The target was an N-acetyltransferase domain-containing protein from Lactobacillaceae: MIKLRQFKTEDLALFWETAYSDPQAEWTKWNGPYFKDVLPKKDDFINNIGPERFVNNMNRRVILYDGQIIGSVSAYFEDGQLKSWLEVGIVIYQQATWQQEIGTRALSMWLEILFEQYDNLPHIGLTTWSGNKAMIRVSEKLDLKLEGQIRQVRWWQGQYWDSMKYGILRNEMTPISPSGKIEL

The starting design was a 70-residue minibinder: MSETVLEVMLEFYHAFQMAKHAGMDLTFSQFKQVLEKIMDDEGATPEDRAEALALFKEMMAQEGIKEDNN

In silico complex, binder last:
Amino acid sequence: MIKLRQFKTEDLALFWETAYSDPQAEWTKWNGPYFKDVLPKKDDFINNIGPERFVNNMNRRVILYDGQIIGSVSAYFEDGQLKSWLEVGIVIYQQATWQQEIGTRALSMWLEILFEQYDNLPHIGLTTWSGNKAMIRVSEKLDLKLEGQIRQVRWWQGQYWDSMKYGILRNEMTPISPSGKIEL
Amino acid sequence: MSETVLEVMLEFYHAFQMAKHAGMDLTFSQFKQVLEKIMDDEGATPEDRAEALALFKEMMAQEGIKEDNN
């Protein structure tokens, strides 16, 4: 059973252990350059980063699978203080074999929550890069529209990659089943 | 601006954008650690590091990311 809820102070120690305690964690290999190099120290996360940026933040949720912390979802405004262009992020910290099915369901639930939270916004976006095949596949399973493929604008590992921009309109939303099918 | 500083800042910009799009809300200090790692990997000179740090601070200010005490 997948559940999304806001972070609480009591989540911080276990979340840190799950997300950031192993710099060799598999999720750091899939999500982008240098993530392993910026993992917060436990005391800093529990005492500073977590309370300031995670707890009581309506734009972040912990992903629970059968009561266990497995990841997080987030949202941010691409246009800063204009607050009209919302985008989402998701990270699954556990085994890659669950990532697409669980990630698809969690992201579907998050989109529904965000459209309810921001009842004035018509669009939610998701940006990834051409090397993140898992996120591309999740976006396709959710029937997000590929709104832009800006070729060769990201430089990493001595080569250029594409910026892949996906989005969905409020009037395109349908409930998504646990396996990516419509559910109500 | 030297070729090394340009390459450092281009790679940093990619890392910054990737962190943003992955939903990682990194602090000024965390982004500075990323920059320092890139400068180490590129073998930046002390002069190159100073210039890259100045550009980094400008970019953080433009993005509204406040310098922290950590």
């Amino acid at each position: 059973m997948i559940k999304l809820r806001q972070f609480k102070t009591e989540d911080l120690a276990l979340f840190w252990e799950t997300a950031y305690s192993d710099p060799q964690a598999e999720w750091t290999k899939w999500n982008g350059p240098y993530f392993k190099d910026v993992l917060p120290k436990k005391d800093d996360f529990i005492n500073n980063i977590g309370p300031e940026r995670f707890v009581n933040n309506m734009n972040r949720r912990v992903i629970l699978y059968d009561g266990q912390i497995i990841g997080s979802v987030s949202a941010y405004f691409e246009d800063g203080q204009l607050k009209s262009w919302l985008e989402v992020g998701i990270v699954i910290y556990q085994q890659a074999t669950w990532q697409q099915e669980i990630g698809t369901r969690a992201l579907s639930m998050w989109l529904e929550i965000l459209f309810e939270q921001y009842d004035n916004l018509p669009h939610i976006g998701l940006t990834t890069w051409s090397g993140n095949k898992a996120m591309i596949r999740v976006s396709e399973k959710l029937d997000l529209k590929l709104e832009g493929q800006i070729r060769q604008v990201r430089w990493w590992q001595g080569q250029y990659w594409d910026s892949m921009k996906y989005g969905i309109l409020r009037n395109e939303m349908t409930p998504i089943s646990p396996s990516g099918k419509i559910e109500l | 601006m030297s070729e090394t500083v340009l390459e450092v800042m281009l790679e940093f910009y990619h890392a910054f954008q990737m962190a943003k799009h992955a939903g990682m809300d990194l602090t000024f200090s965390q982004f500075k650690q990323v920059l320092e790692k890139i400068m180490d990997d590129e073998g930046a000179t002390p002069e190159d590091r100073a210039e890259a740090l100045a550009l980094f601070k400008e970019m953080m200010a433009q993005e509204g990311i406040k310098e922290d005490n950590n």

On one side of the site, the target presented a largely hydrophobic stretch of helix and loop, including Trp27, Pro33, Tyr34, Phe35 and Val38. On the other, its strands carried Arg60, Tyr76, Trp129 and Arg154. The binder met these surfaces with helix 1, helix 2 and the loop between them.

Binding was never measured, and every structure and outcome here came from a model that predicts structures. Each mutant was made from the best design so far, the incumbent, and compared with it.

## Gln17 to Met

Changing Gln17 to Met in binder helix 1 was predicted to destabilize the complex. The glutamine had only grazed target Arg154, yet the model could not place the mutant with confidence. So faint a contact did not explain the result, though the position may have needed a polar amide.

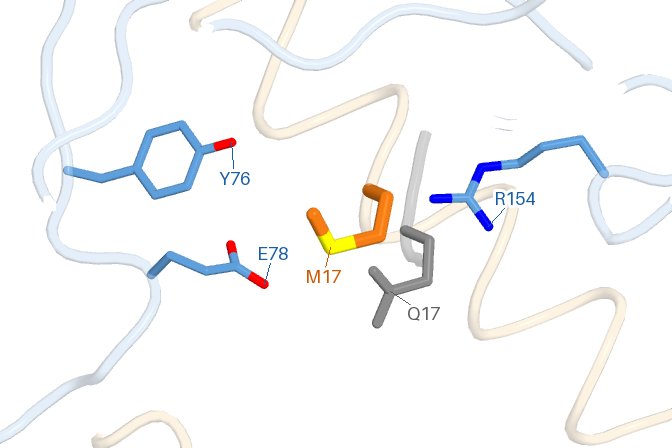
Binder Gln17 to Met, with the old side chain in gray, the new one in orange, and target Tyr76, Glu78 and Arg154 in blue. The close-ups each come from a single predicted structure, whose polar contacts are dashed; the text follows the consensus of the predictions, so the two can differ.

## Lys20 to Leu and Ala22 to Arg

A mutant pairing Lys20 to Leu with Ala22 to Arg, both in helix 1, underperformed in silico. Binder Lys20 had lain against target Tyr76 and formed a salt bridge with target Glu78, while the alanine touched target Phe35. No reliable pose emerged. Removing the lysine's charge or crowding the phenylalanine with arginine could each have been responsible.

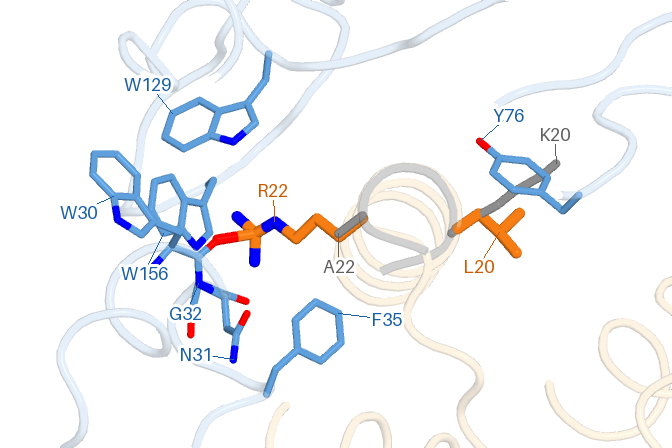
Binder Lys20 to Leu and Ala22 to Arg, with target residues including Phe35, Tyr76 and Trp129.

## Tyr13 to Arg

With Tyr13 to Arg in helix 1, predicted affinity rose, and this mutant became the incumbent. The tyrosine had brushed target Arg154, and the arginine found no consistent partner. Elsewhere, binder Gln30 stopped packing against target Val38. These contacts did not account for the gain.

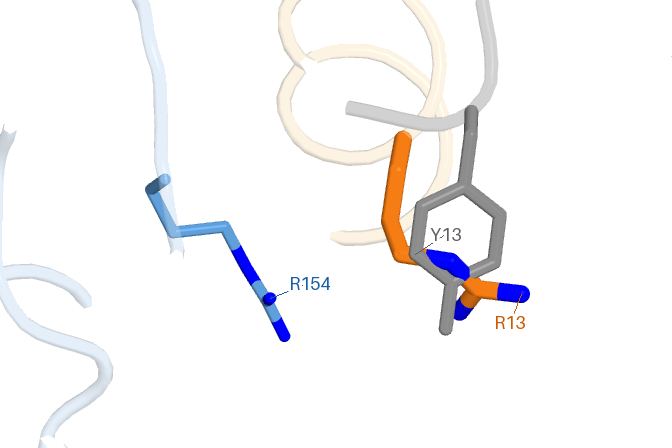
Binder Tyr13 to Arg beside target Arg154.

## Glu7 to Trp and Glu11 to Val

Together, Glu7 to Trp and Glu11 to Val in helix 1 made the design less likely to bind, by the model. In the incumbent, Glu7 rested on target Trp155, while binder Glu11 hydrogen-bonded to target Tyr34 and packed against it and target Trp156. The mutant's placement was uncertain. Hydrophobic side chains apparently did not suffice to suit this aromatic patch, although neither substitution was tested alone.

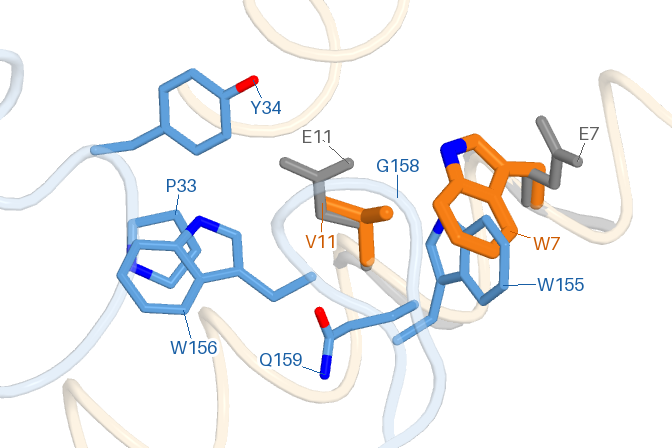
Binder Glu7 to Trp and Glu11 to Val, laid onto the earlier design's pose, near target Tyr34, Trp155 and Trp156.

## Gln17 to Arg

The helix 1 substitution Gln17 to Arg ranked far worse. In the incumbent, the glutamine made a hydrogen bond to target Tyr76 and sat against target Thr127; with arginine, the model found no convincing arrangement. Since methionine had also lost ground, the position seemed to prefer a neutral amide to either a hydrophobic chain or a longer, charged one.

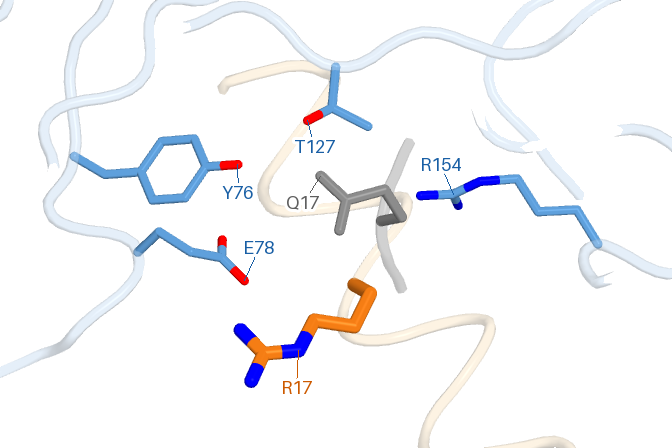
Binder Gln17 to Arg among target Tyr76, Glu78, Thr127 and Arg154.

## Met24 to Val

Predicted affinity fell sharply with Met24 to Val in the binder's loop. The methionine had nestled against target Trp27 and Phe35, and the mutant could not be positioned reliably. A long, flexible side chain can mold itself to aromatic rings, and the short, branched valine probably lacked the reach.

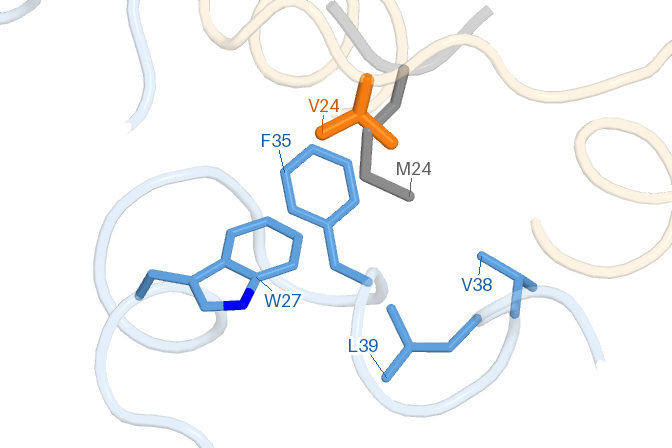
Binder Met24 to Val with target Trp27, Phe35, Val38 and Leu39.

## Met18 to His

Met18 to His, in helix 1, was predicted to destabilize the complex greatly. The methionine had fitted against target Asn31, Gly32 and Trp129, whereas the mutant gave no dependable structure of the complex. A rigid, polar ring may have been unable to fill the space that suited a pliable, nonpolar chain.

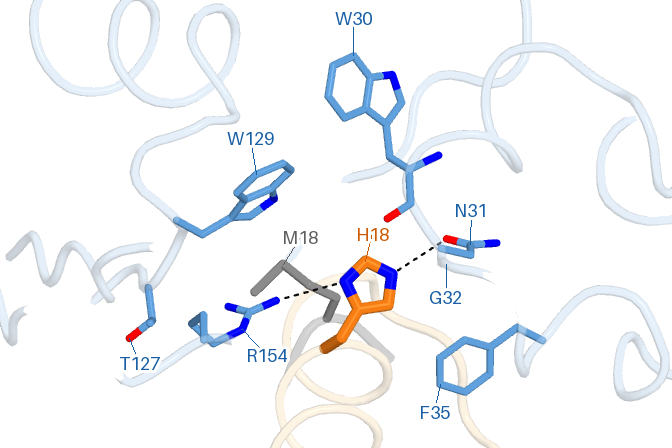
Binder Met18 to His, with target residues including Asn31, Gly32, Phe35 and Trp129.

## Glu11 to Asp

The mutant carrying Glu11 to Asp in helix 1 underperformed by a wide margin in silico. Glutamate had reached target Tyr34 for a hydrogen bond and also touched target Trp156; the aspartate's contacts remained uncertain. Aspartate holds the same charge closer to the backbone, so it may have left a carboxylate without a partner among the aromatic rings.

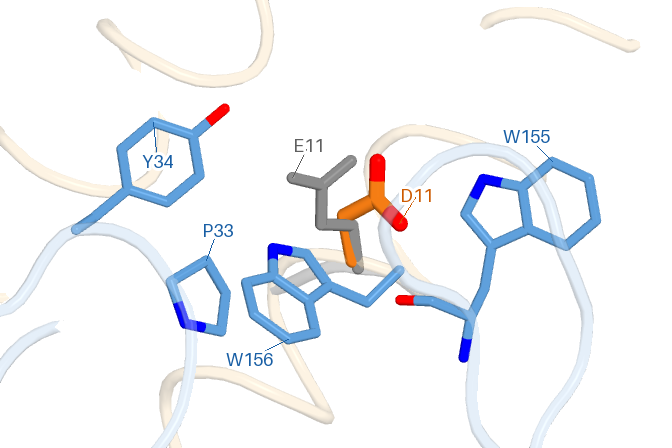
Binder Glu11 to Asp, laid onto the earlier design's pose, with target Pro33, Tyr34, Trp155 and Trp156.

## His21 to Ile and Val34 to Phe

Combining His21 to Ile in helix 1 with Val34 to Phe in helix 2 gave a mutant that ranked worse. The histidine had packed against target Gly89, Leu126 and Met135. Isoleucine kept the backbone-to-backbone hydrogen bond with target Ile90 but leaned on target Thr127 instead. The phenylalanine retained the valine's contacts with target Tyr34 and Val38 and added target Phe35.

Meanwhile, binder Glu11 came away from target Trp156, and binder His14 from target Arg154. The losses along helix 1 plausibly outweighed the added aromatic contact, but the effects of the two substitutions could not be separated.

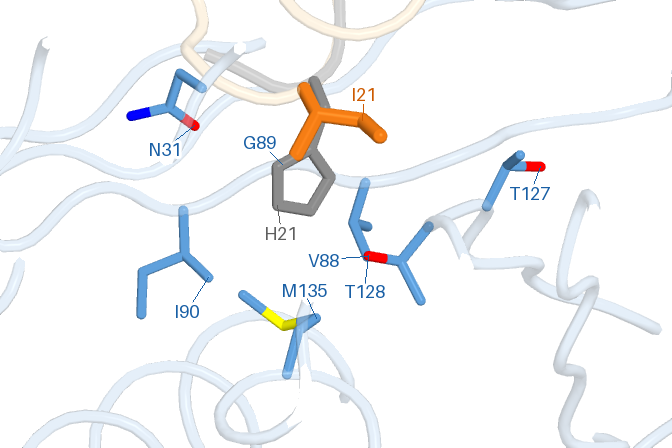
Binder His21 to Ile, with target residues including Gly89, Ile90, Thr127 and Met135.

## Leu26 to Ile and Ile38 to Val

By the model, a mutant with Leu26 to Ile in the loop and Ile38 to Val in helix 2 was much less likely to bind. Binder Leu26 had contacted target Val38, and binder Ile38 had contacted target Tyr34. The prediction did not settle on a trustworthy pose. One substitution moved a branch and the other removed a methyl group, suggesting that exact shape mattered for at least one of them.

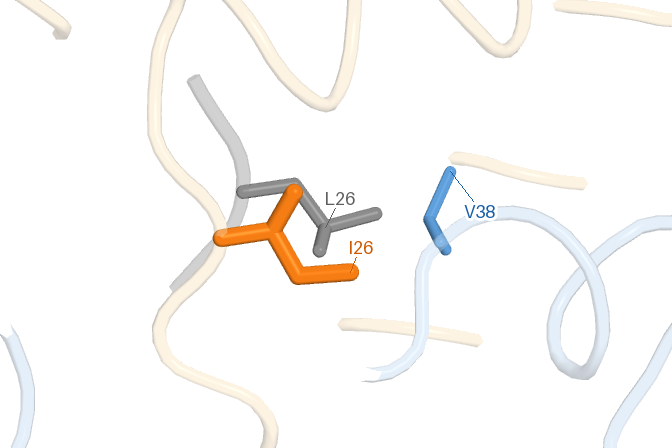
Binder Leu26 to Ile next to target Val38.

## Glu7 to Lys

The helix 1 charge reversal Glu7 to Lys outperformed the incumbent in silico and was carried forward alongside Arg13. Lysine preserved the contact with target Trp155 and also reached target Tyr160. Its long hydrocarbon stem and positive tip may have suited these electron-rich rings better than a carboxylate did.

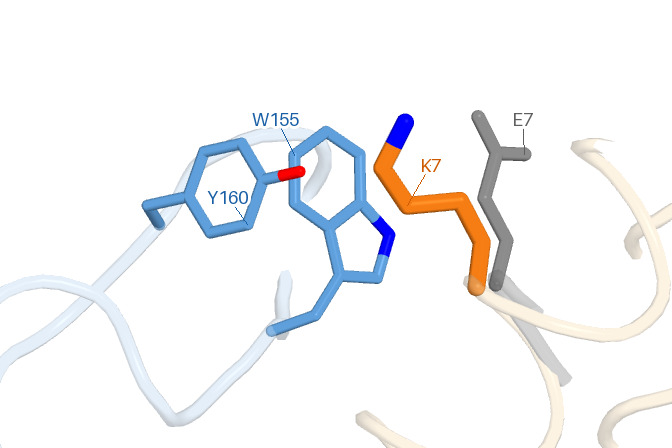
Binder Glu7 to Lys with target Trp155 and Tyr160.

## Gly23 to Gln

Gly23 to Gln, in the loop, left predicted affinity about level, and the incumbent stayed. The glycine backbone had hydrogen-bonded to target Arg60. Glutamine instead hydrogen-bonded to target Ser72 and packed against it and target Ser74. Binder His21 exchanged its backbone-to-backbone bond with target Ile90 for another hydrogen bond to that backbone, and lost touch with target Met135. Gains and losses appeared to cancel.

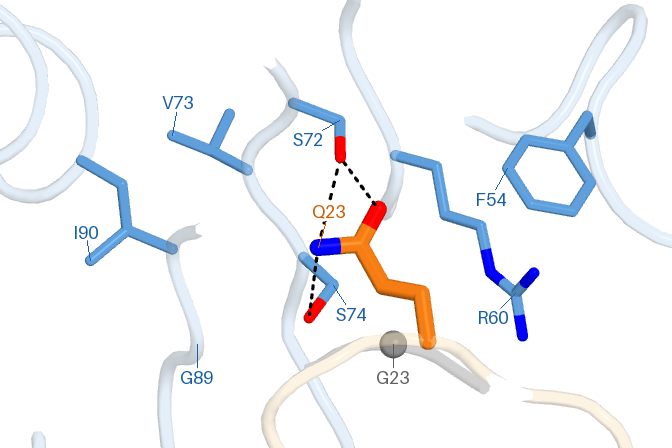
Binder Gly23 to Gln, with target residues including Arg60, Ser72, Ser74 and Ile90.

## Leu10 to Ile

After Leu10 to Ile in helix 1, the design ranked far worse. Leucine had rested against target Trp155, but isoleucine held no lasting contact. Binder Gln17 gained packing on target Arg154, yet binder Glu11 and Val34 parted from target Trp156 and Val38, respectively, and binder His21 lost its hydrogen bond to the backbone of target Thr127. Branching next to the backbone may have shifted how the helix sat, with nothing locally to replace the leucine's contact.

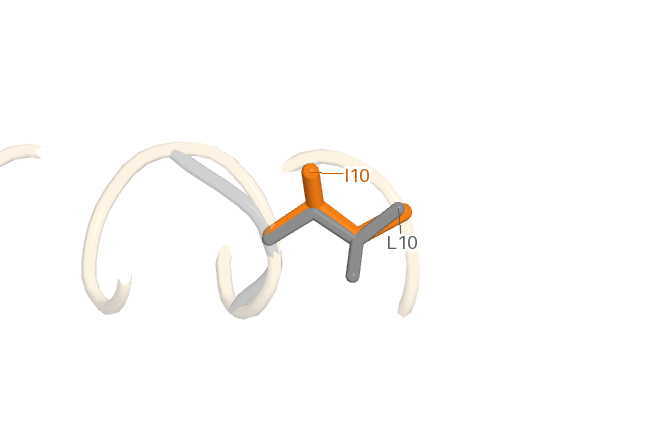
Binder Leu10 to Ile, with the old binder laid onto the new pose and no target residue near enough to draw.

## Ala15 to Lys and His21 to Leu

Introducing Ala15 to Lys and His21 to Leu into helix 1 made predicted affinity fall steeply. The alanine had sat against target Pro33. The histidine had packed against target Gly89, Leu126 and Met135 and hydrogen-bonded with the backbones of target Ile90 and Thr127. How the mutant would sit was unresolved. Lysine may have been too large, or leucine may have missed the histidine's side-chain hydrogen bonding; neither effect was isolated.

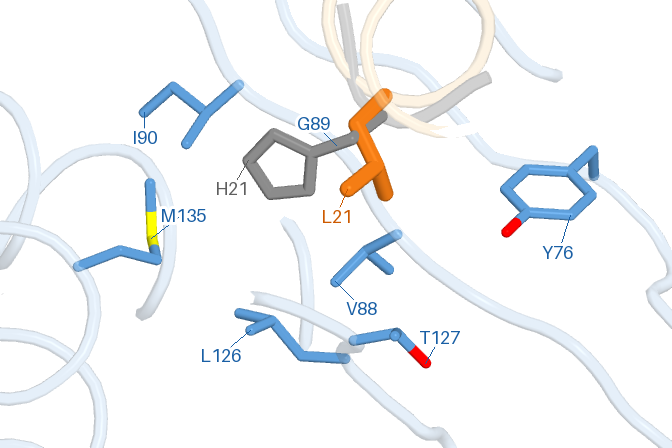
Binder His21 to Leu, with target residues including Gly89, Ile90, Leu126, Thr127 and Met135.

## Leu10 to Ser and Glu11 to Gly

The neighboring helix 1 substitutions Leu10 to Ser and Glu11 to Gly were predicted to stabilize the complex, and both were kept. Where leucine had packed on target Trp155, serine hydrogen-bonded to the backbones of target Val153 and Trp155. The glutamate had lain against target Pro33, Trp155 and Trp156, while glycine only skimmed target Trp155.

Farther off, binder Met24 reached target Leu39, and binder Glu42 gained a hydrogen bond and packing with target Trp155. Binder Ala19 and Val34 left target Phe35 and Val38, respectively, and the salt bridge from binder Lys20 to target Glu78 disappeared. Smaller residues may have let the helix approach the target strand, but the credit belonged to the pair.

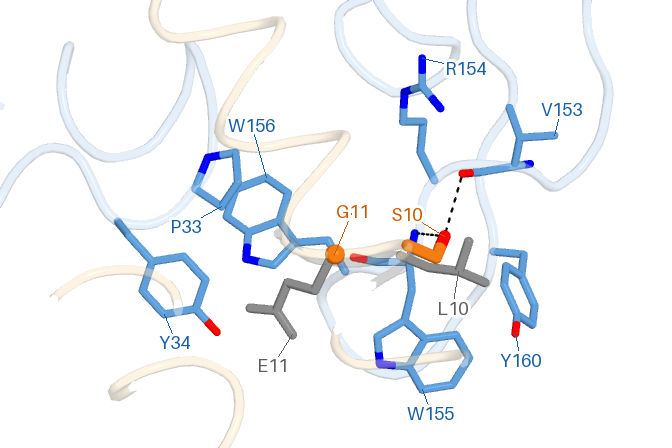
Binder Leu10 to Ser and Glu11 to Gly, with target residues including Pro33, Val153, Trp155 and Trp156.

## What the predictions favored

The best design carried Glu7 to Lys, Leu10 to Ser, Glu11 to Gly and Tyr13 to Arg: MSETVLKVMSGFRHAFQMAKHAGMDLTFSQFKQVLEKIMDDEGATPEDRAEALALFKEMMAQEGIKEDNN

It ranked far better than the start, and its interface was predicted with confidence.

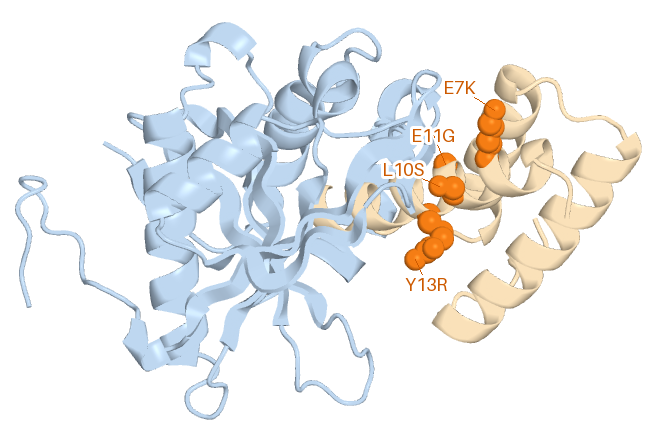
The whole final complex, with the target in pale blue, the binder in pale orange, and side chains that differ from the start as orange spheres.

Helix 1 carried much of the modelled interface. Near target Trp155, the predictions favored lysine at binder position 7 and a small hydrogen-bonding residue at 10 paired with glycine at 11. Arginine was preferred to tyrosine at 13 for unclear reasons, and ended up against target Arg154 despite their like charges. Farther along the binder, the predictions favored a neutral amide at 17 for target Tyr76, and flexible methionines at 18 and 24 for the aromatic surface around target Phe35 and Trp129.

On less direct evidence from paired substitutions, they also favored keeping binder His21, which combined packing with hydrogen bonds to the target backbone, along with Lys20 and the small alanines at 15 and 22. The same held for the binder's hydrophobic Leu26, Val34 and Ile38, which faced target Tyr34 and Val38.

The single substitutions to avoid, by the model, were isoleucine at 10, aspartate at 11, methionine or arginine at 17, histidine at 18 and valine at 24. Even conservative swaps could be costly, so the predictions favored matching each side chain's length and branching to its place, as well as its polarity.